# Side-chain replacements in a nanobody against 5-carboxymethyl-2-hydroxymuconate isomerase

The nanobody covered a patch of helix and adjoining loops on 5-carboxymethyl-2-hydroxymuconate isomerase from Roseobacteraceae, where small and nonpolar side chains lay beside several acidic ones. Every structure and every effect on binding described here came from computation, not experiment.

Target sequence: MPHVVIEYAEAHLGEPAITALMQAAYEVCATSGVMQPEDVKVRAIPLRHLLLQGGAESFVHITLSLLAGRTPEQKEGHAIALRTRLTADFPDIDALSIDIRDMDPAAYKNAFGSGERGDRVLV

Starting nanobody: QVQLQESGGGLVQAGGSLRLSCAASGNIVSTSYNGWYRQAPGKEREFVAAIFAAGLIYYADSVKGRFTISRDNAKNTVYLQMNSLKPEDTAVYYCASKLNRYWGQGTQVTVSS

The two are predicted to dock like this:
């Protein structure tokens, strides 16, 4: 169950920019072959206060959390794919970083609300 | 470091058209986010339209089908073509560049009924 958490500089990435960034991050995850597209959850957290060096003002940090089981090479390749897409789409971001973290399957559980989904195999 | 100057505002009748221009002092239009925002008296500034470095375009729902954002890289200029103008489009229009890092001083658009 991949969680994509995007922390961003609110003063510089307005609603259309963060919306486009969320969609781009989703697309990289959805086409990766290492996670199920329907399981990917993307959210953005606006940051009002930042202290950055070297005159940097715009900031984006992505934490991707997914169930453990990918190799280090798979995680590095996916982090590079995210960086490649986002630098192409958003060359104006002064500070962009991506971190991929494993979740322990014994400690991560999910549920779905009432509706048509039923039980789902976790990835 | 980058200066932006809007032009093309004015008084127009409802149903009319205007074309706003945003001239940039740096060579940034082809490789940067460029957006248009507007602020009516007593209201918060709101998003109007944006064109991203790769050419992706977004519009606010209130202007879709009536406004068109474009750019001319040779002139380092971004445009907002505003058609079918309504009194509620009356505002000061601002251009922004480099993910809202740089802002112009604004141009007044007044739409009379």
């Amino acid at each position: 169950m991949p969680h994509v958490v995007i922390e961003y500089a609110e003063a510089h990435l307005g609603e259309p920019a963060i919306t486009a960034l969320m969609q781009a991050a989703y697309e990289v995850c959805a086409t990766s072959g290492v996670m199920q597209p329907e399981d990917v959850k993307v959210r953005a957290i606006p940051l009002r206060h930042l202290l950055l060096q070297g005159g940097a003002e715009s900031f984006v940090h992505i934490t991707l959390s997914l169930l453990a089981g990918r190799t280090p090479e798979q995680k590095e390749g996916h982090a590079i794919a995210l960086r490649t897409r986002l630098t192409a789409d958003f060359p104006d971001i002064d500070a962009l970083s991506i971190d991929i973290r494993d979740m322990d399957p014994a400690a991560y559980k999910n549920a779905f609300g009432s509706g048509e989904r039923g039980d789902r195999v976790l990835v | 470091q980058v200066q932006l100057q809007e032009s093309g505002g004015g008084l127009v009748q409802a149903g009319g058209s205007l074309r706003l221009s945003c001239a940039a002092s740096g060579n940034i239009v082809s490789t940067s986010y460029n957006g248009w925002y507007r602020q009516a008296p007593g209201k918060e500034r709101e998003f109007v339209a944006a064109i991203f470095a790769a050419g992706l375009i977004y519009y606010a729902d209130s202007v879709k089908g009536r406004f068109t954002i474009s750019r001319d890289n040779a002139k380092n200029t971004v445009y907002l073509q505003m058609n079918s103008l309504k009194p509620e489009d009356t505002a000061v229009y601002y251009c922004a560049s480099k993910l809202n890092r740089y802002w112009g001083q604004g141009t007044q658009v007044t739409v009379s009924s």

Residues are numbered sequentially along each chain, not by an antibody scheme.

At the outset, the binder's framework residue F47 and CDR2 residues F52 and Y58 covered the target's helical P16, A17 and A20. F52 also reached target F90, and binder A53 lay against target P91. In CDR1, S32 and Y33 hydrogen-bonded to target D92. In CDR3, K98 and L99 met the same aspartate, while R101 formed salt bridges with target E57 and D94. This design served as the first lead.

## Y33L

Y33L in CDR1 was predicted to be damaging. The tyrosine had made a backbone hydrogen bond to target D92, whereas the mutant could not be placed reliably on the target. Leucine has the same backbone, so the ring may have mattered indirectly, by supporting the loop.

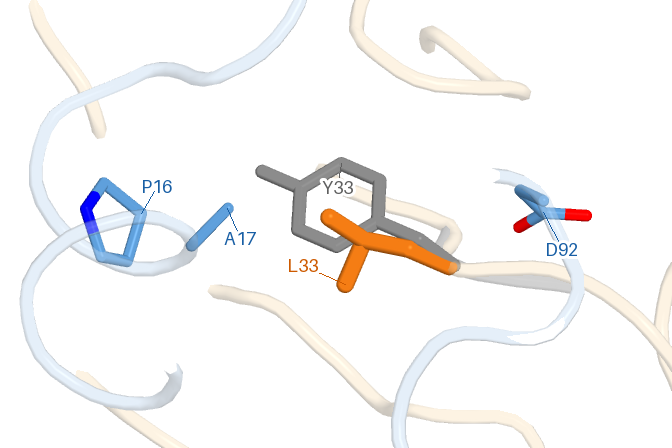
Y33L overlaid on the earlier pose near target P16, A17 and D92, with the old side chain gray, the new one orange and target residues blue. The close-ups each come from a single predicted structure, whose polar contacts are dashed; the description keeps to bonds found in a majority of the models.

## L99F

With L99F in CDR3, predicted affinity rose. Leucine had rested against target L13, D92 and I93; phenylalanine kept these neighbours and added A17 and S58, probably filling a partly hydrophobic site more completely. Binder K98 also gained a salt bridge to target D92, and binder Y33 replaced Y58 as a contact for target P16. This mutant became the current lead.

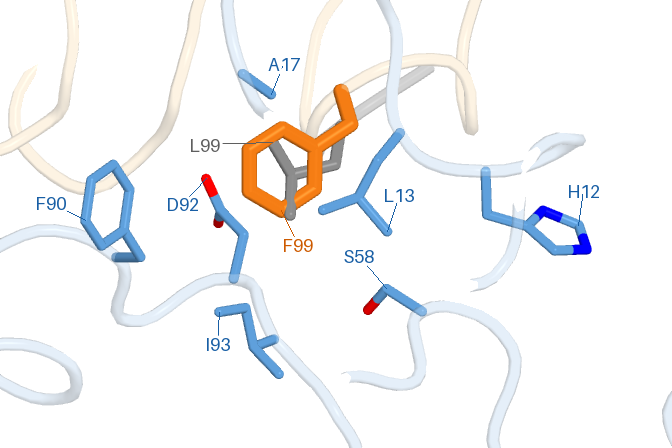
L99F among target L13, A17, S58, D92 and I93.

## A53F

A53F in CDR2 was predicted to be severely harmful. Alanine had sat against target P91, and with phenylalanine no dependable binding mode emerged. There was probably too little room for a ring so close to the target's loop.

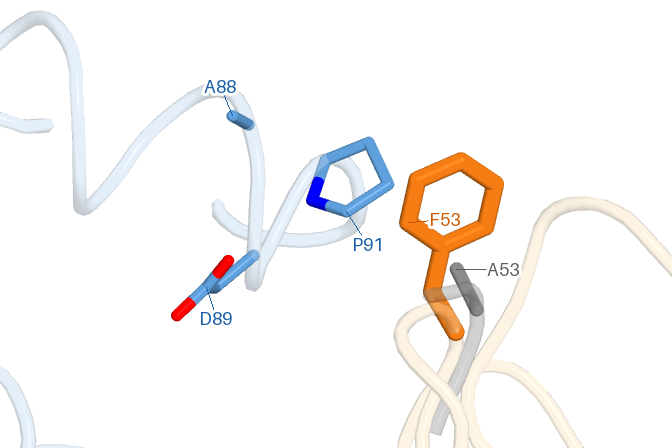
A53F beside target A88, D89 and P91.

## F99Q

Predicted binding was far weaker with F99Q. The ring had spanned target L13, A17, S58, D92 and I93, while the glutamine mutant's position was uncertain. A flexible, polar amide was presumably a poor partner for the hydrocarbon side chains there.

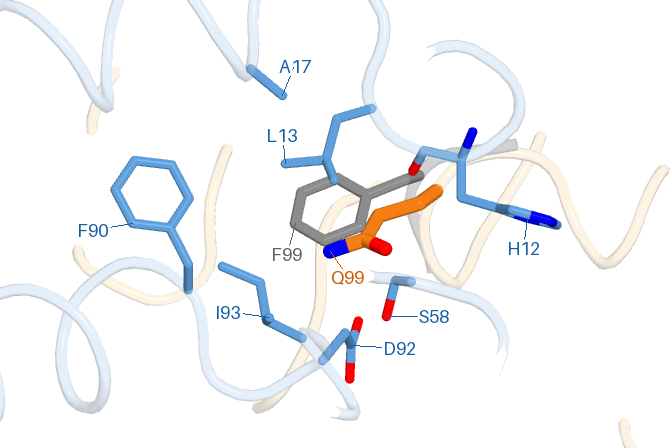
F99Q with target L13, A17, S58, D92 and I93.

## Y33K

Y33K lowered predicted affinity sharply. In the current lead, the tyrosine touched target P16 as well as bonding to D92 through its backbone; lysine left the complex poorly defined. A positive charge near an aspartate apparently could not stand in for the ring.

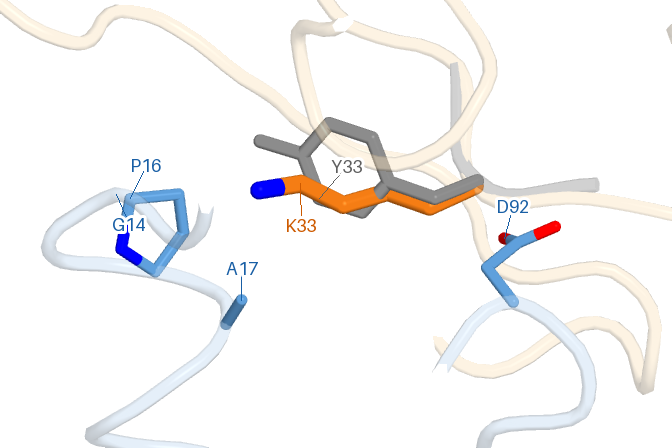
Y33K superimposed on the earlier pose near target P16, A17 and D92.

## N100R

N100R in CDR3 was predicted to be advantageous. Asparagine had simply leaned on target H12. Arginine kept that contact, reached target G14 and formed a backbone-to-backbone hydrogen bond with H12, while binder A50, F52 and Y58 gained contact with target P16. With no new salt bridge, the benefit may have come from the loop seating better. The replacement was carried forward.

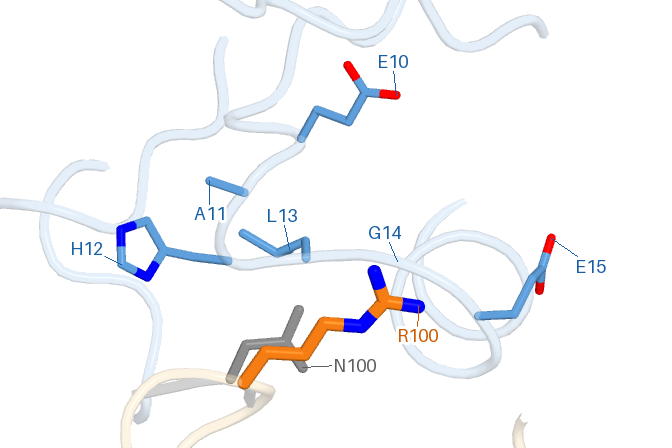
N100R alongside target H12, L13 and G14.

## Y33F

Y33F was predicted to be tolerated, with essentially no change. Phenylalanine preserved both the contact with target P16 and the backbone bond to D92, and binder R100 picked up a hydrogen bond to the backbone of target E15. Given the leucine and lysine results, the ring seemed to matter and the hydroxyl did not. The lead kept tyrosine.

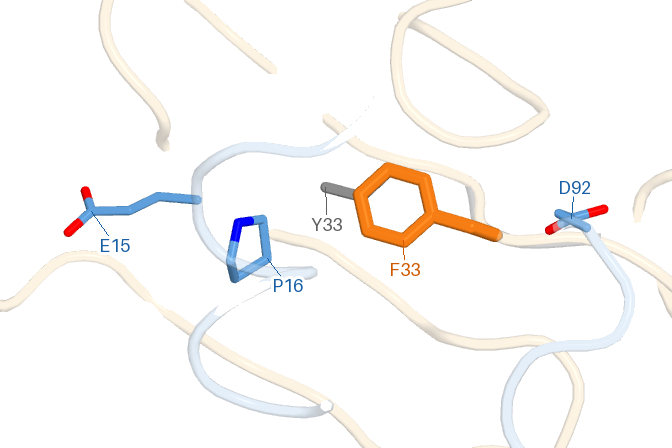
Y33F near target E15, P16 and D92.

## F52M

Predicted affinity decreased with F52M in CDR2. Phenylalanine had bridged target P16, A17, A20 and F90, but methionine held only P16, and binder R100 lost touch with target G14. Being hydrophobic was apparently not enough for a surface that suited a broad, flat side chain.

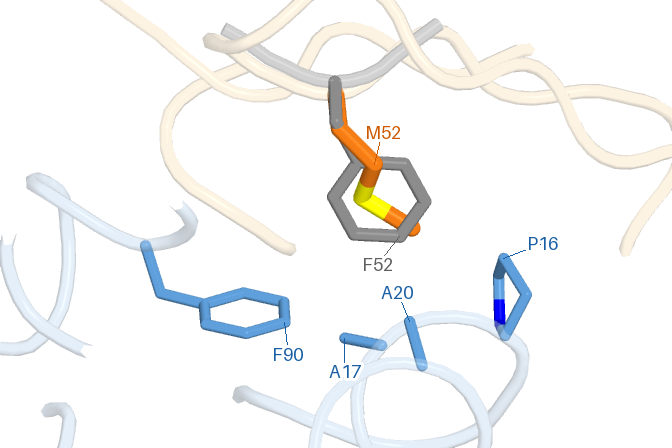
F52M facing target P16, A17, A20 and F90.

## S32L/Y33D

The CDR1 pair S32L/Y33D was predicted to be highly damaging. Serine had hydrogen-bonded to target D92 and tyrosine had engaged P16 and D92; the mutant found no credible placement. It lacked the serine hydroxyl and the ring, and brought a negative charge toward an acidic loop, but these effects could not be separated.

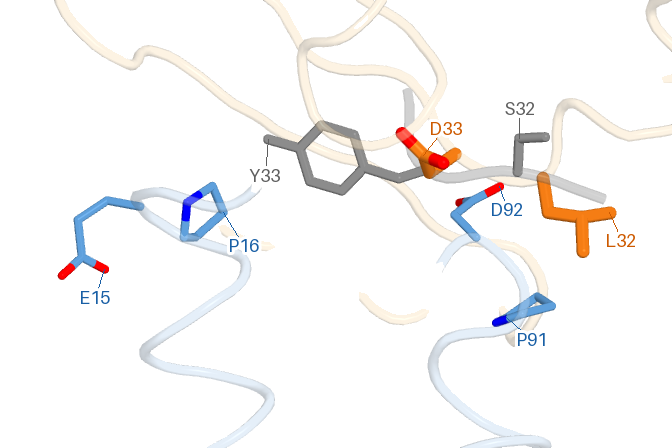
S32L/Y33D laid onto the earlier pose near target P16, P91 and D92.

## F52Y

F52Y made predicted binding much weaker. The phenylalanine's fit against target P16, A17, A20 and F90 gave way to an unreliable model of the complex. Only a hydroxyl had been added, which suggested that this nonpolar site lacked either space or a hydrogen-bonding partner for it.

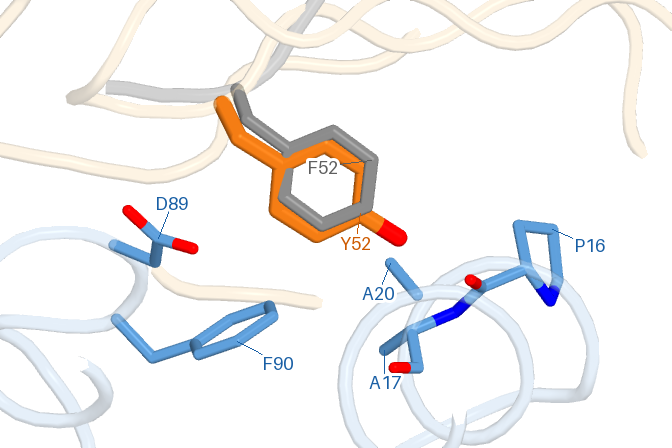
F52Y with target P16, A17, A20 and F90.

## A50Y

Predicted affinity fell steeply with A50Y in CDR2. The alanine had touched target P16, and the tyrosine mutant could not be positioned with any certainty. Binder F47, F52 and Y58 already surrounded that proline, so another ring probably overcrowded it.

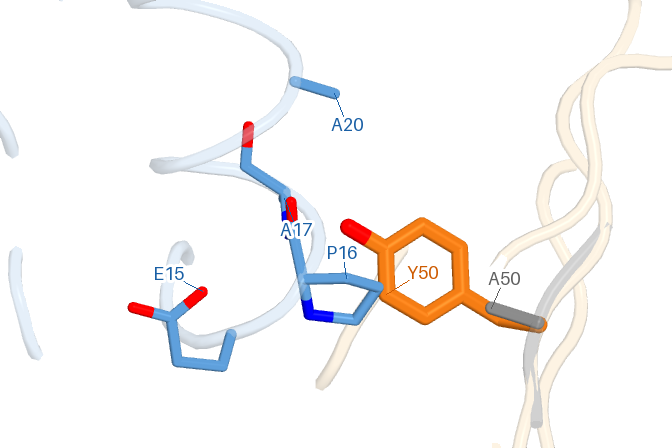
A50Y overlaid on the earlier pose beside target P16, A17 and A20.

## Y58V

Y58V in CDR2 was predicted to be helpful. Tyrosine had covered target P16 and A20, whereas valine only grazed P16. Binder Y33 and A50 also lost contact with that proline, and S32 lost its hydrogen bond to target D92, although binder K98 gained a salt bridge to target D94. These contacts did not readily explain the improvement; perhaps removing the ring let the nanobody settle differently. This mutant took over as the current lead.

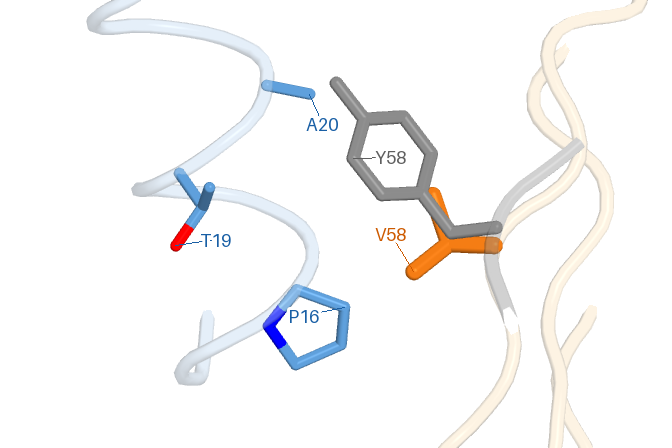
Y58V opposite target P16, T19 and A20.

## V58M/F99Y

Predicted affinity increased with V58M/F99Y. Where valine had hardly reached target P16, methionine lay against both P16 and T19. Tyrosine kept the phenylalanine's contacts with target L13, A17, D92 and I93, gave up target S58 and added a hydrogen bond to D92. A longer, flexible side chain on the helix and a hydroxyl near an aspartate were both plausible gains, but neither was tested alone. Both were carried forward.

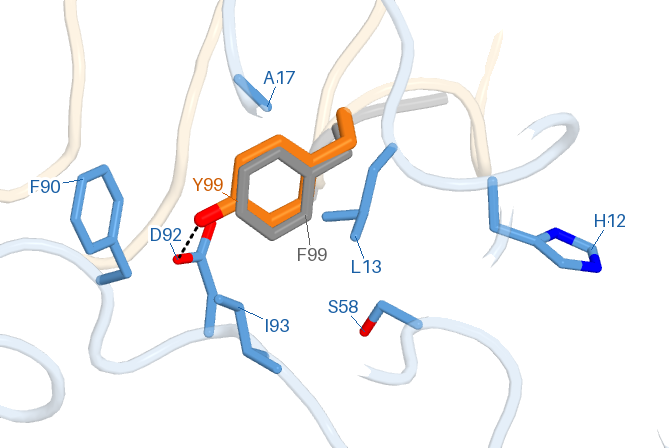
The F99Y replacement among target L13, A17, S58, D92 and I93.

## R100K

R100K was predicted to be harmless, leaving binding about the same. In the current lead, arginine hydrogen-bonded to the backbone of target A11. Lysine lost that bond but retained the contact and backbone pairing with target H12, so the A11 bond appeared dispensable. Arginine stayed in the lead.

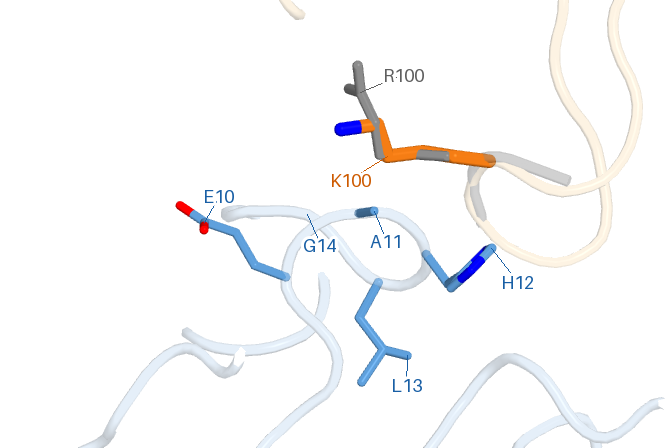
R100K next to target A11 and H12.

## K98I

K98I in CDR3 was predicted to be very harmful. Lysine had lain along target D92 and formed a salt bridge with D94, while isoleucine yielded no trustworthy arrangement. A branched, uncharged side chain probably left those carboxylates without a needed partner.

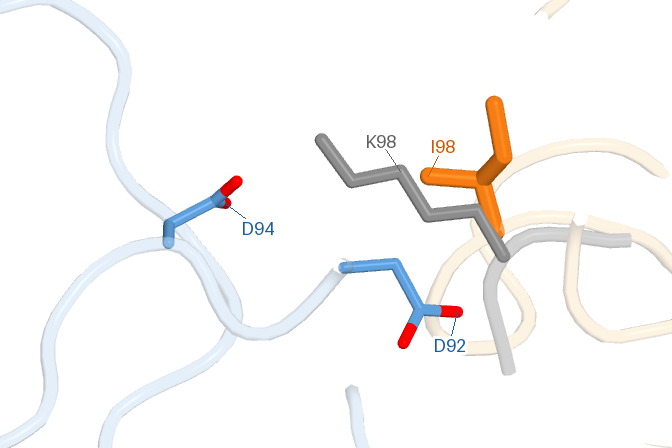
K98I superimposed on the earlier pose by target D92 and D94.

## A54K/Y99K

Predicted binding was far weaker for A54K/Y99K. The CDR2 alanine had touched target D89, and the tyrosine had occupied the site between target L13, A17, D92 and I93. With both lysines, the pose became doubtful despite the nearby acids. Loss of the ring was a likely cause, given F99Q, though A54K may have contributed.

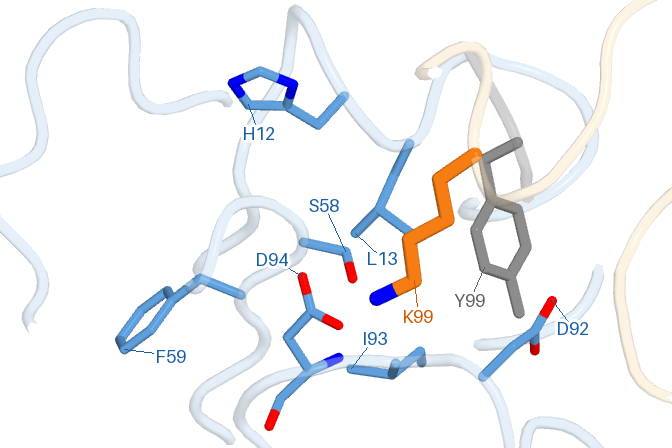
The Y99K replacement laid onto the earlier pose near target L13, D92 and I93.

## T31Y/R101N

T31Y/R101N brought a large fall in predicted affinity. In CDR1, threonine had brushed target P91 and D92, and tyrosine made no lasting contact. In CDR3, asparagine traded the arginine's salt bridge with target E57 for hydrogen bonds to E57 and H12. Binder Y99 gained contact with target F90 but lost its bond to D92, and binder A54 left target D89. The missing charge pair may have been costly, but the replacements were not examined separately.

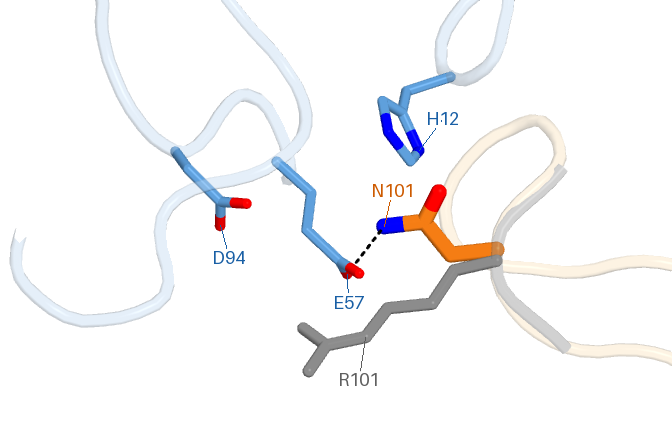
The R101N replacement with target H12, E57 and D94.

## The final design

The best design came from the V58M/F99Y mutant and differed from the start by Y58M/L99Y/N100R. Its predicted binding was far stronger than that of the starting nanobody, and its interface was modelled with confidence.

Final nanobody: QVQLQESGGGLVQAGGSLRLSCAASGNIVSTSYNGWYRQAPGKEREFVAAIFAAGLIMYADSVKGRFTISRDNAKNTVYLQMNSLKPEDTAVYYCASKYRRYWGQGTQVTVSS

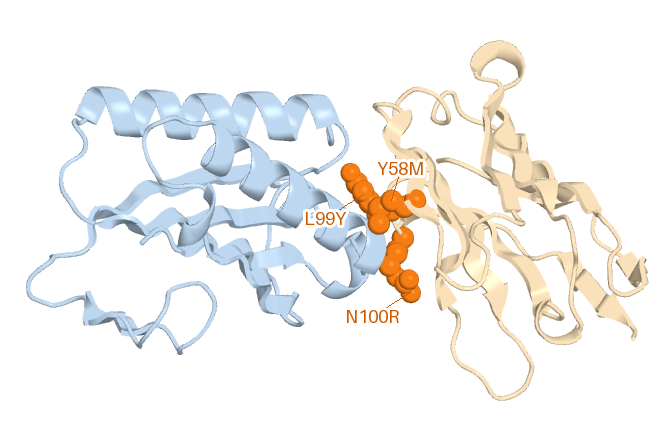
The final complex, with the target pale blue, the binder pale orange and side chains that differ from the start as orange spheres.

## What the predictions favored

The predictions favored a nonpolar core edged with positive charge. At binder position 52, phenylalanine suited target P16, A17, A20 and F90 better than methionine or tyrosine. Position 99 favored an aromatic ring against target L13, A17 and I93, with tyrosine also able to bond to D92. Position 33 accepted either tyrosine or phenylalanine. At binder position 58, valine outperformed tyrosine, and methionine, introduced together with Y99, reached target P16 and T19.

Around this core, the predictions favored lysine at binder position 98 by target D92 and D94, arginine or lysine at 100 against target H12 and, less certainly, arginine at 101 facing target E57. They argued against bulky rings at 50 and 53, a hydroxyl on the ring at 52, removing the charge at 98, and exchanging the rings at 33 or 99 for flexible polar or charged side chains, even with acidic target residues close by.